# A nanobody interface with a DUF5659 domain-containing protein

## The target surface

The binder covers a helix that mixes hydrophobic and polar side chains, together with a nearby arginine-bearing loop. This surface belongs to a DUF5659 domain-containing protein from unclassified Candidatus Omnitrophota, and the binder is a 119-residue nanobody (VHH).

Target sequence: MNNSTYSTNDLWLSAFLKAKGLKIIRVEGNNRRAVFVFEDTSNRKELIEEFYNNGSVGVTLIKNAMADLKSAIFNME

Starting design: QVQLVESGGGLVQAGGSLRLSCGASGTIFGIFIMGWYRQASGKQRELVASILDNGRTKYADSVKGRFTISRDNAKNTVYLQMNSLKPEDTAVYYCKATEWGYYGGYDYWGQGTQVTVSS

In silico complex, binder last:
Amino acid sequence: MNNSTYSTNDLWLSAFLKAKGLKIIRVEGNNRRAVFVFEDTSNRKELIEEFYNNGSVGVTLIKNAMADLKSAIFNME
Amino acid sequence: QVQLVESGGGLVQAGGSLRLSCGASGTIFGIFIMGWYRQASGKQRELVASILDNGRTKYADSVKGRFTISRDNAKNTVYLQMNSLKPEDTAVYYCKATEWGYYGGYDYWGQGTQVTVSS
């Protein structure tokens, strides 16, 4: 297996990346220290820069992404 | 930072009811998960019920059907309605709140409120 991954513990960044189409592989850790593991892409750095530079994302997309990530953390307990 | 104020504990006869409340203040990122744990004398602290900010809940098997957790997100307050109380429910009940910040979840605990169920 040769897939690169990108990991972050930032919930809002993770929701943004998920809403922008990055594929989440798994959530690691526990309910206090969850790490969101993504399949990495060539545009990941550009997406992160967009997040920190007043980026745009569909409201429903990020709302649903946030709900999914929160549920994953909650289920780890 | 986050401060938890519990109320509603006391002495009650078996079969009775109590309602616990816990308010959270001082949050920066919003309270993610709220819940109730209990610790009987000489035992480990155990989860009773927890609730996510979207309303999803979890319950310990020993309290399912008897206890109901709810929350008011606008007040950052969690409630535990305890019905059909049994002597084995006697414990100190602790409120827990989890705030999700930049580096993961931060857990805050209340000081606890005693619930005593007499037979």

All structures and outcomes here are computed predictions, with no experimental test behind them. Numbering is sequential along each chain and follows no antibody scheme. Residues belong to the binder unless marked as the target's.

At the start, F32 and I33 in CDR1 and L52 in CDR2 together cover target K70, I73 and F74. Around them, D53 forms a salt bridge with target K70, while Y37, R56 and K58 make hydrogen bonds along the end of the target chain. In CDR3, W100 lies among target L11, I73 and the N31–A34 segment, and G105 and D107 hold target R32.

## CDR2 and CDR3 around the target helix

Step 1 makes T98→L in CDR3, and the predicted consequence is weakened binding. T98 has no stable contact with the target, and the leucine variant cannot be placed reliably, so the contacts do not explain the loss.

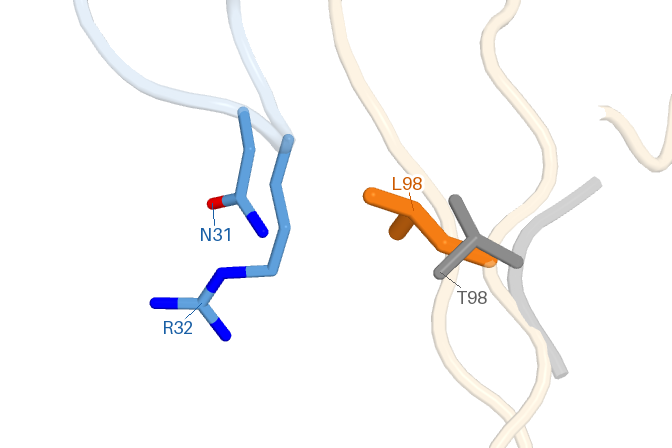
T98→L near target N31 and R32, with the variant laid onto the earlier design's pose, the old side chain in gray, the new one in orange and target residues in blue. Throughout, dashed lines are the polar contacts of just the one model drawn; the text goes by what most predictions agree on, which may be fewer bonds.

Following L52→N in step 2, the binder is expected to hold the target less tightly. Leucine rests against target K70 and F74, whereas the variant has no dependable pose. A polar amide is probably a poor partner for an aromatic ring and the hydrocarbon stem of a lysine.

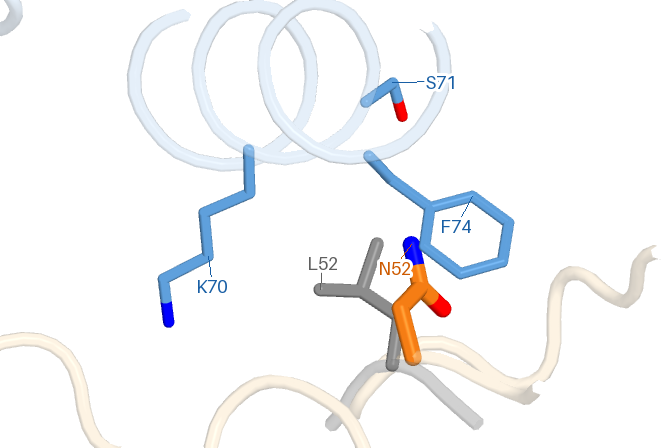
L52→N beside target K70, S71 and F74.

Step 3 combines L52→P and T57→R in CDR2, and modelled target engagement is reduced relative to the best design so far. L52 lies against target K70 and F74, while T57 only grazes the latter. The variant's placement is uncertain. Proline may remove packing or distort the loop, but its effect cannot be separated from the arginine's.

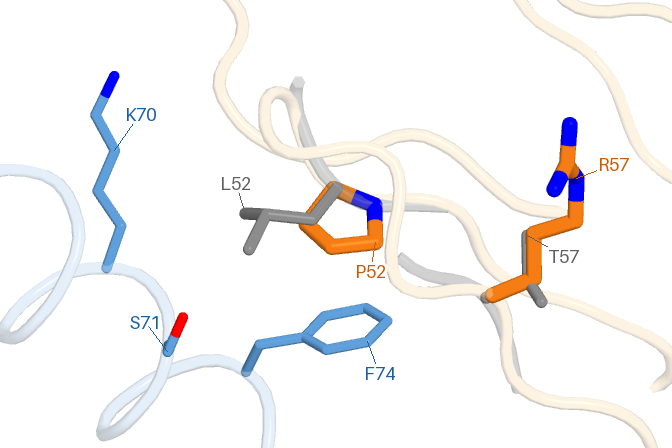
L52→P and T57→R, laid onto the earlier design's pose, with target K70, S71 and F74.

For S50→T in step 4, the result is poorer predicted binding. This CDR2 serine makes only marginal contact with target F74 and E77, and the variant yields no trustworthy pose. There may be little room for threonine's extra methyl group, although the contacts do not establish this.

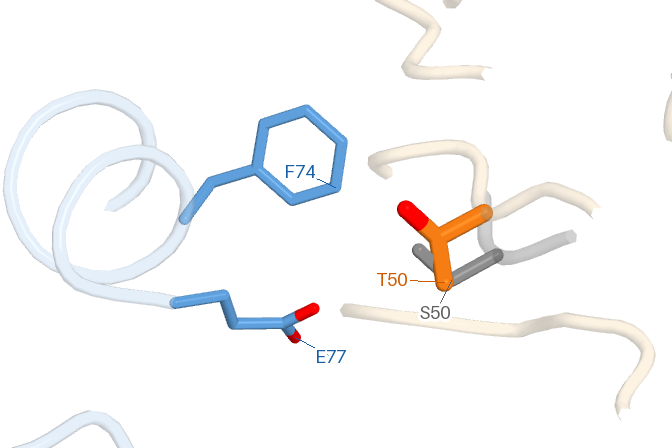
S50→T beside target F74 and E77.

The Y102→M mutant of step 5 is predicted to bind about as well as the best design so far, and it is not retained. The CDR3 tyrosine brushes target D10, and methionine brushes target N9 and D10. Neither side chain appears to contribute much.

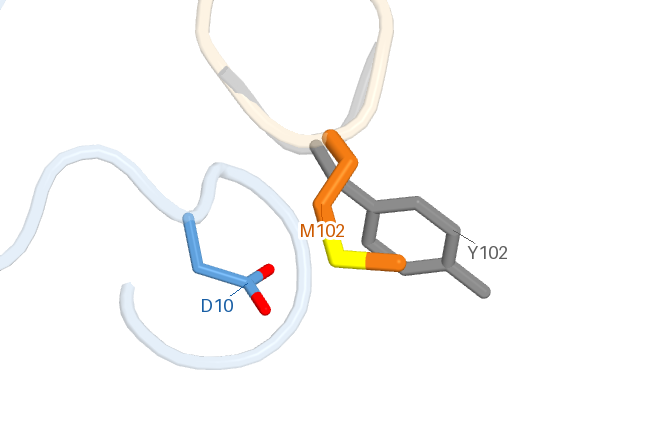
Y102→M near target D10.

In step 6, the variant carrying L52→F and W100→Y is computed to be a worse binder than the best design so far. It replaces both the leucine on target K70 and F74 and the tryptophan spanning the target's loop and helix, and its binding geometry is unresolved. Phenylalanine may be too bulky, or tyrosine too small to replace the indole, but neither mutation is tested alone.

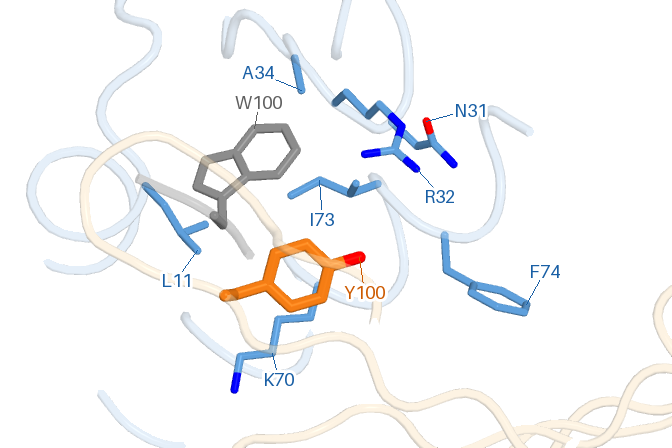
W100→Y among target L11, N31, R32, A34, K70, I73 and F74.

## CDR1 and the middle of CDR3

Step 7 pairs F32→I with G101→E, and the predicted consequence is strengthened binding. Isoleucine keeps the phenylalanine's contacts with target K70 and I73. Glutamate just reaches target L11, whereas glycine has no persistent contact. Elsewhere, L52 now meets target S71, Y103 meets target N9, and the Y102 backbone hydrogen-bonds to that of target L11. The gain may come from CDR3 settling closer to the target, though neither mutation can be credited alone. Both are carried forward.

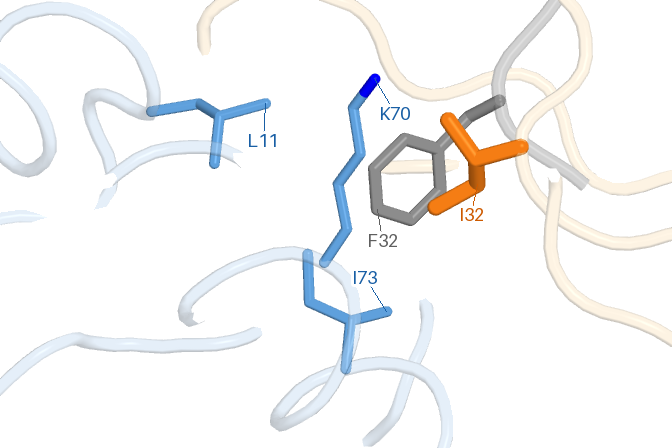
F32→I with target L11, K70 and I73.

Following Y102→R in step 8, the binder is expected to hold the target more tightly than the best design so far. The backbone hydrogen bond to target L11 remains, and arginine adds a salt bridge to target D10 and packing against target D10 and W12. Its long, positively charged side chain seems well suited to an acid beside an aromatic ring. The mutation is kept.

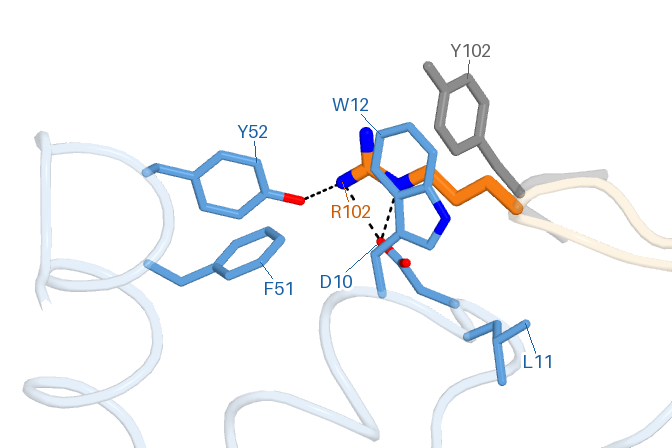
Y102→R with target D10, L11, W12, F51 and Y52.

## The positions facing target R32 and K70

Step 9 makes D107→R in CDR3, and modelled engagement falls far below that of the best design so far. Aspartate lies against target R32 and forms a salt bridge with it, whereas arginine rests on target N31 instead. Placing a positive charge where target R32 had a negative partner is the likely cause.

The disturbance also spreads. A hydrogen bond that S50 has by now formed with target E77 disappears, as does the packing of L52 on target S71 and W100 on target N31. New contacts of I33 with target I73 and W100 with target F36 do not compensate.

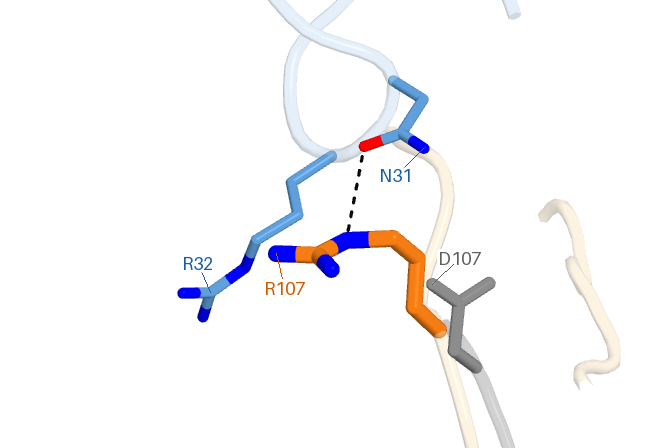
D107→R beside target N31 and R32.

For D53→E in step 10, the result is improved predicted binding. Both acids form a salt bridge from CDR2 to target K70, but glutamate also packs against that lysine, and R56 gains a hydrogen bond to the backbone of target S71. The extra methylene plausibly gives a closer fit while preserving the charge pair. E53 joins I32, E101 and R102 in the best design so far.

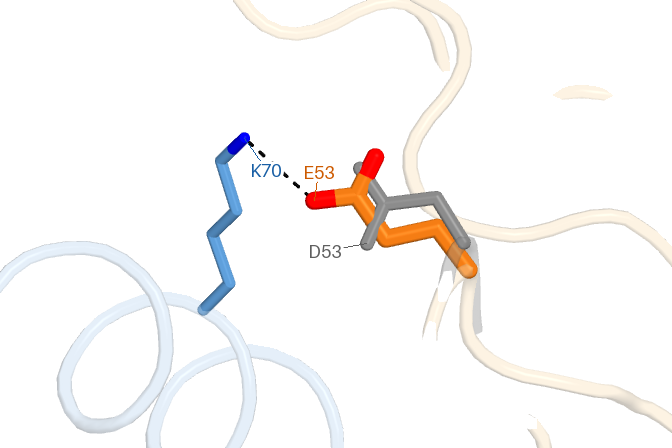
D53→E beside target K70.

## CDR3 and CDR2 along the target's loops and helix

The T98→L and Y103→F double mutant of step 11 is predicted to bind less avidly than the best design so far. Phenylalanine preserves the tyrosine's packing on target N9 and D10. Threonine only skims target N31, but leucine presses against target N31, I73 and F74, and the binder shifts.

Framework residue Y37 exchanges its hydrogen bond to target E77 for packing on target F74 and a bond to that residue's backbone. S50 also lets go of target E77, and L52 trades target S71 for target A67.

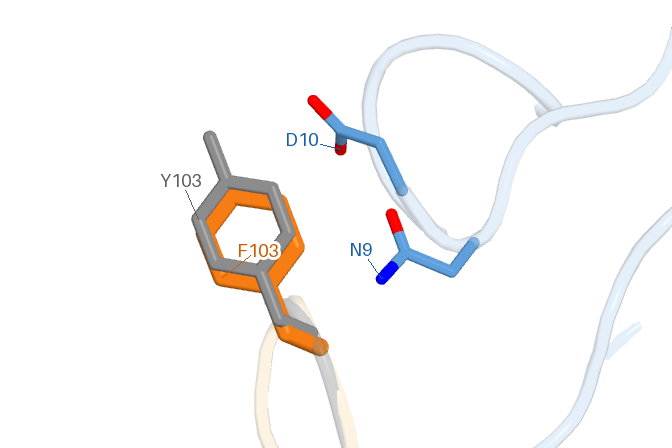
Y103→F beside target N9 and D10.

In step 12, the variant with T98→L alone is computed to be a worse binder than the best design so far. Leucine again contacts target N31, I73 and F74. Y37 gains packing on target F74, and L52 and R56 reach target A67. However, Y37 and S50 lose their hydrogen bonds to target E77, and L52 leaves target S71. T98→L is thus enough to reproduce the contact losses of step 11, suggesting that its added bulk costs more in polar contacts than it returns in packing.

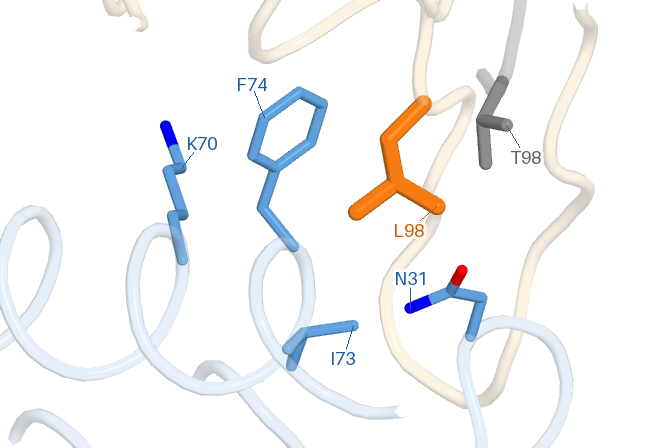
T98→L with target N31, K70, I73 and F74.

Step 13 applies L52→N to the best design so far, and the predicted consequence is weakened binding. Leucine touches target K70, S71 and F74, of which asparagine retains only the last. E53 stops packing on target K70 and R56 loses its bond to the backbone of target S71, although R102 gains a hydrogen bond to target Y52. The leucine therefore appears to support its CDR2 neighbours as well as making its own contacts.

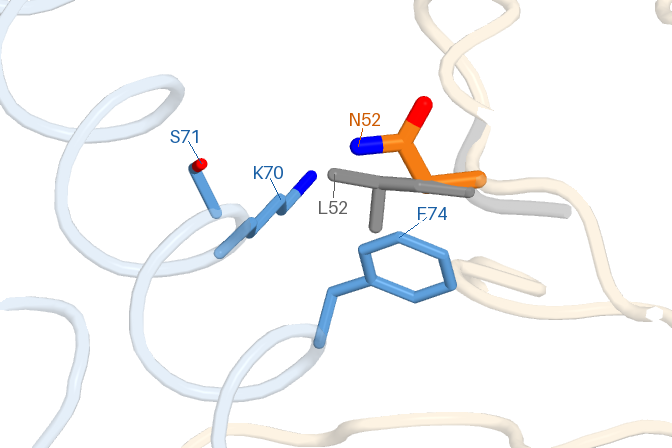
L52→N with target K70, S71 and F74.

Following R102→N in step 14, the binder is expected to hold the target about as tightly as the best design so far. The salt bridge gives way to hydrogen bonds with target D10 and the backbone of target L11 and W12. Asparagine also packs against those last two residues and keeps the existing backbone pairing, while Y103 gains a hydrogen bond to target D10. A close polar network can apparently substitute for the charge pair. R102 stays in the design.

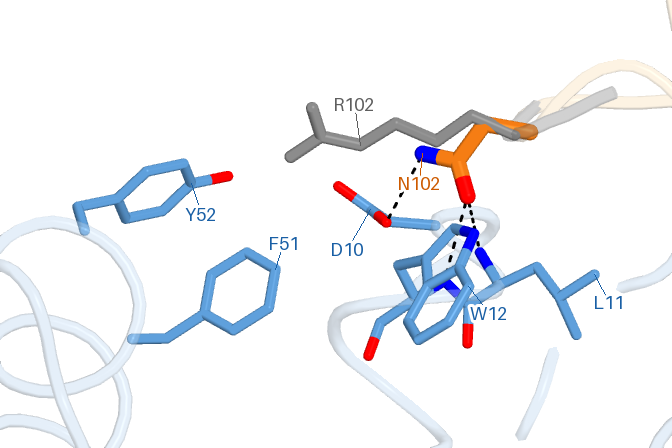
R102→N with target D10, L11, W12, F51 and Y52.

Step 15 combines L52→N and T98→L, and modelled engagement is greatly reduced relative to the best design so far. The mutations replace the leucine on target K70, S71 and F74 and enlarge the residue beside target N31. No reliable pose emerges, so the new contacts are unknown. Each mutation is unfavorable alone, and their penalties seem to accumulate.

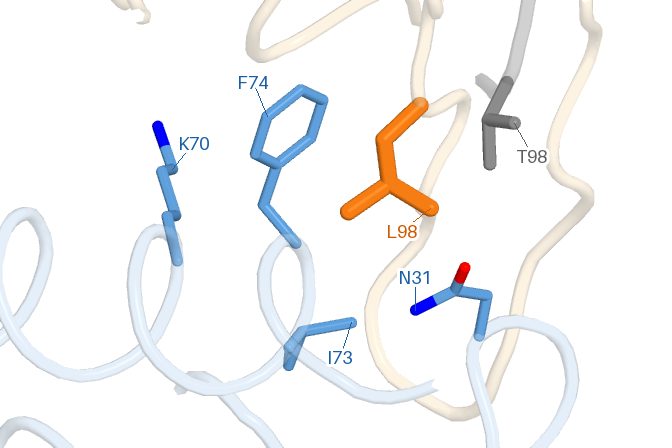
T98→L near target N31, K70, I73 and F74.

For G104→H in step 16, predicted binding is essentially unaffected, and glycine is retained. Glycine lies at the fringe of target R32 and R33, and histidine is similarly peripheral to target N9 and R32. R102 gains a hydrogen bond to target Y52, while R56 loses its bond to the backbone of target S71. This position seems to accommodate a larger residue without benefiting from it.

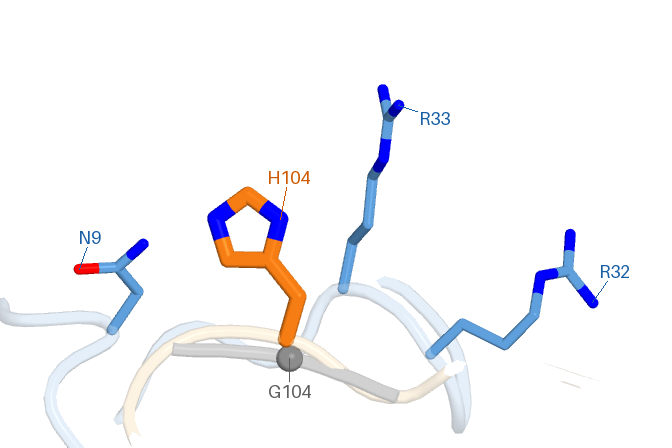
G104→H near target N9, R32 and R33.

The L52→N and Y103→F double mutant of step 17 is predicted to bind less avidly than the best design so far. Either ring at position 103 lies against target N9 and D10. Asparagine keeps only target F74 among the leucine's partners, E53 loses its packing on target K70, and R56 loses its bond to the backbone of target S71. These losses match step 13, so L52→N is probably sufficient to explain the result.

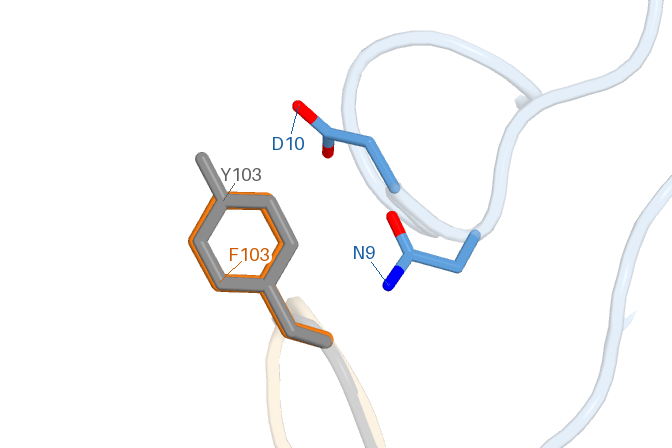
Y103→F with target N9 and D10.

## The whole interface

The best design overall comes from step 10 and carries F32→I, D53→E, G101→E and Y102→R. It is predicted to bind far better than the starting design, with moderate confidence in the modelled interface.

Final design: QVQLVESGGGLVQAGGSLRLSCGASGTIFGIIIMGWYRQASGKQRELVASILENGRTKYADSVKGRFTISRDNAKNTVYLQMNSLKPEDTAVYYCKATEWERYGGYDYWGQGTQVTVSS

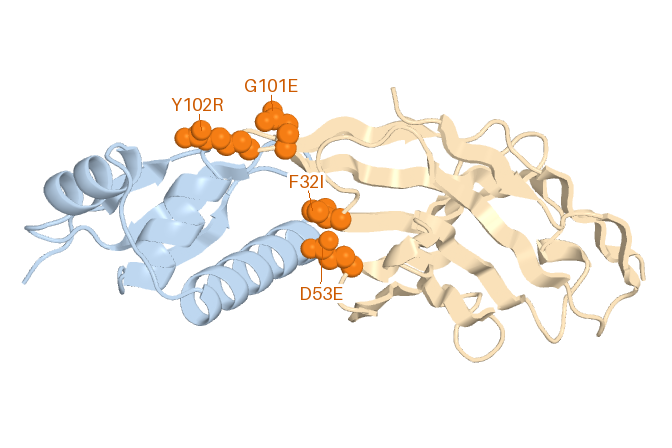
The whole final complex, with the target in pale blue, the binder in pale orange and side chains that differ from the start as orange spheres.

Along the target helix, the predictions favor hydrophobic cover of target K70 and F74 by I32, I33 and L52, with glutamate preferred to aspartate at position 53. Polar contacts border this patch: R56 bonds to target S71 and N75, K58 to the backbone of target F74 and E77, and Y37 and S50 to target E77.

In CDR3, the favored design keeps the broad W100 ring between the target's loop and helix, and the acidic D107 opposite target R32. Position 102 does best with a residue that makes polar contact with target D10 and packs on target W12, as both arginine and asparagine do. An aromatic ring at position 103 covers target N9 and D10. K96 remains close to the like-charged target R32, a possible repulsion that no step examines.

The predictions disfavor asparagine at position 52, enlargement of S50 to threonine or T98 to leucine, and especially charge reversal at position 107. They favor added packing when it leaves the surrounding salt bridges and hydrogen bonds intact.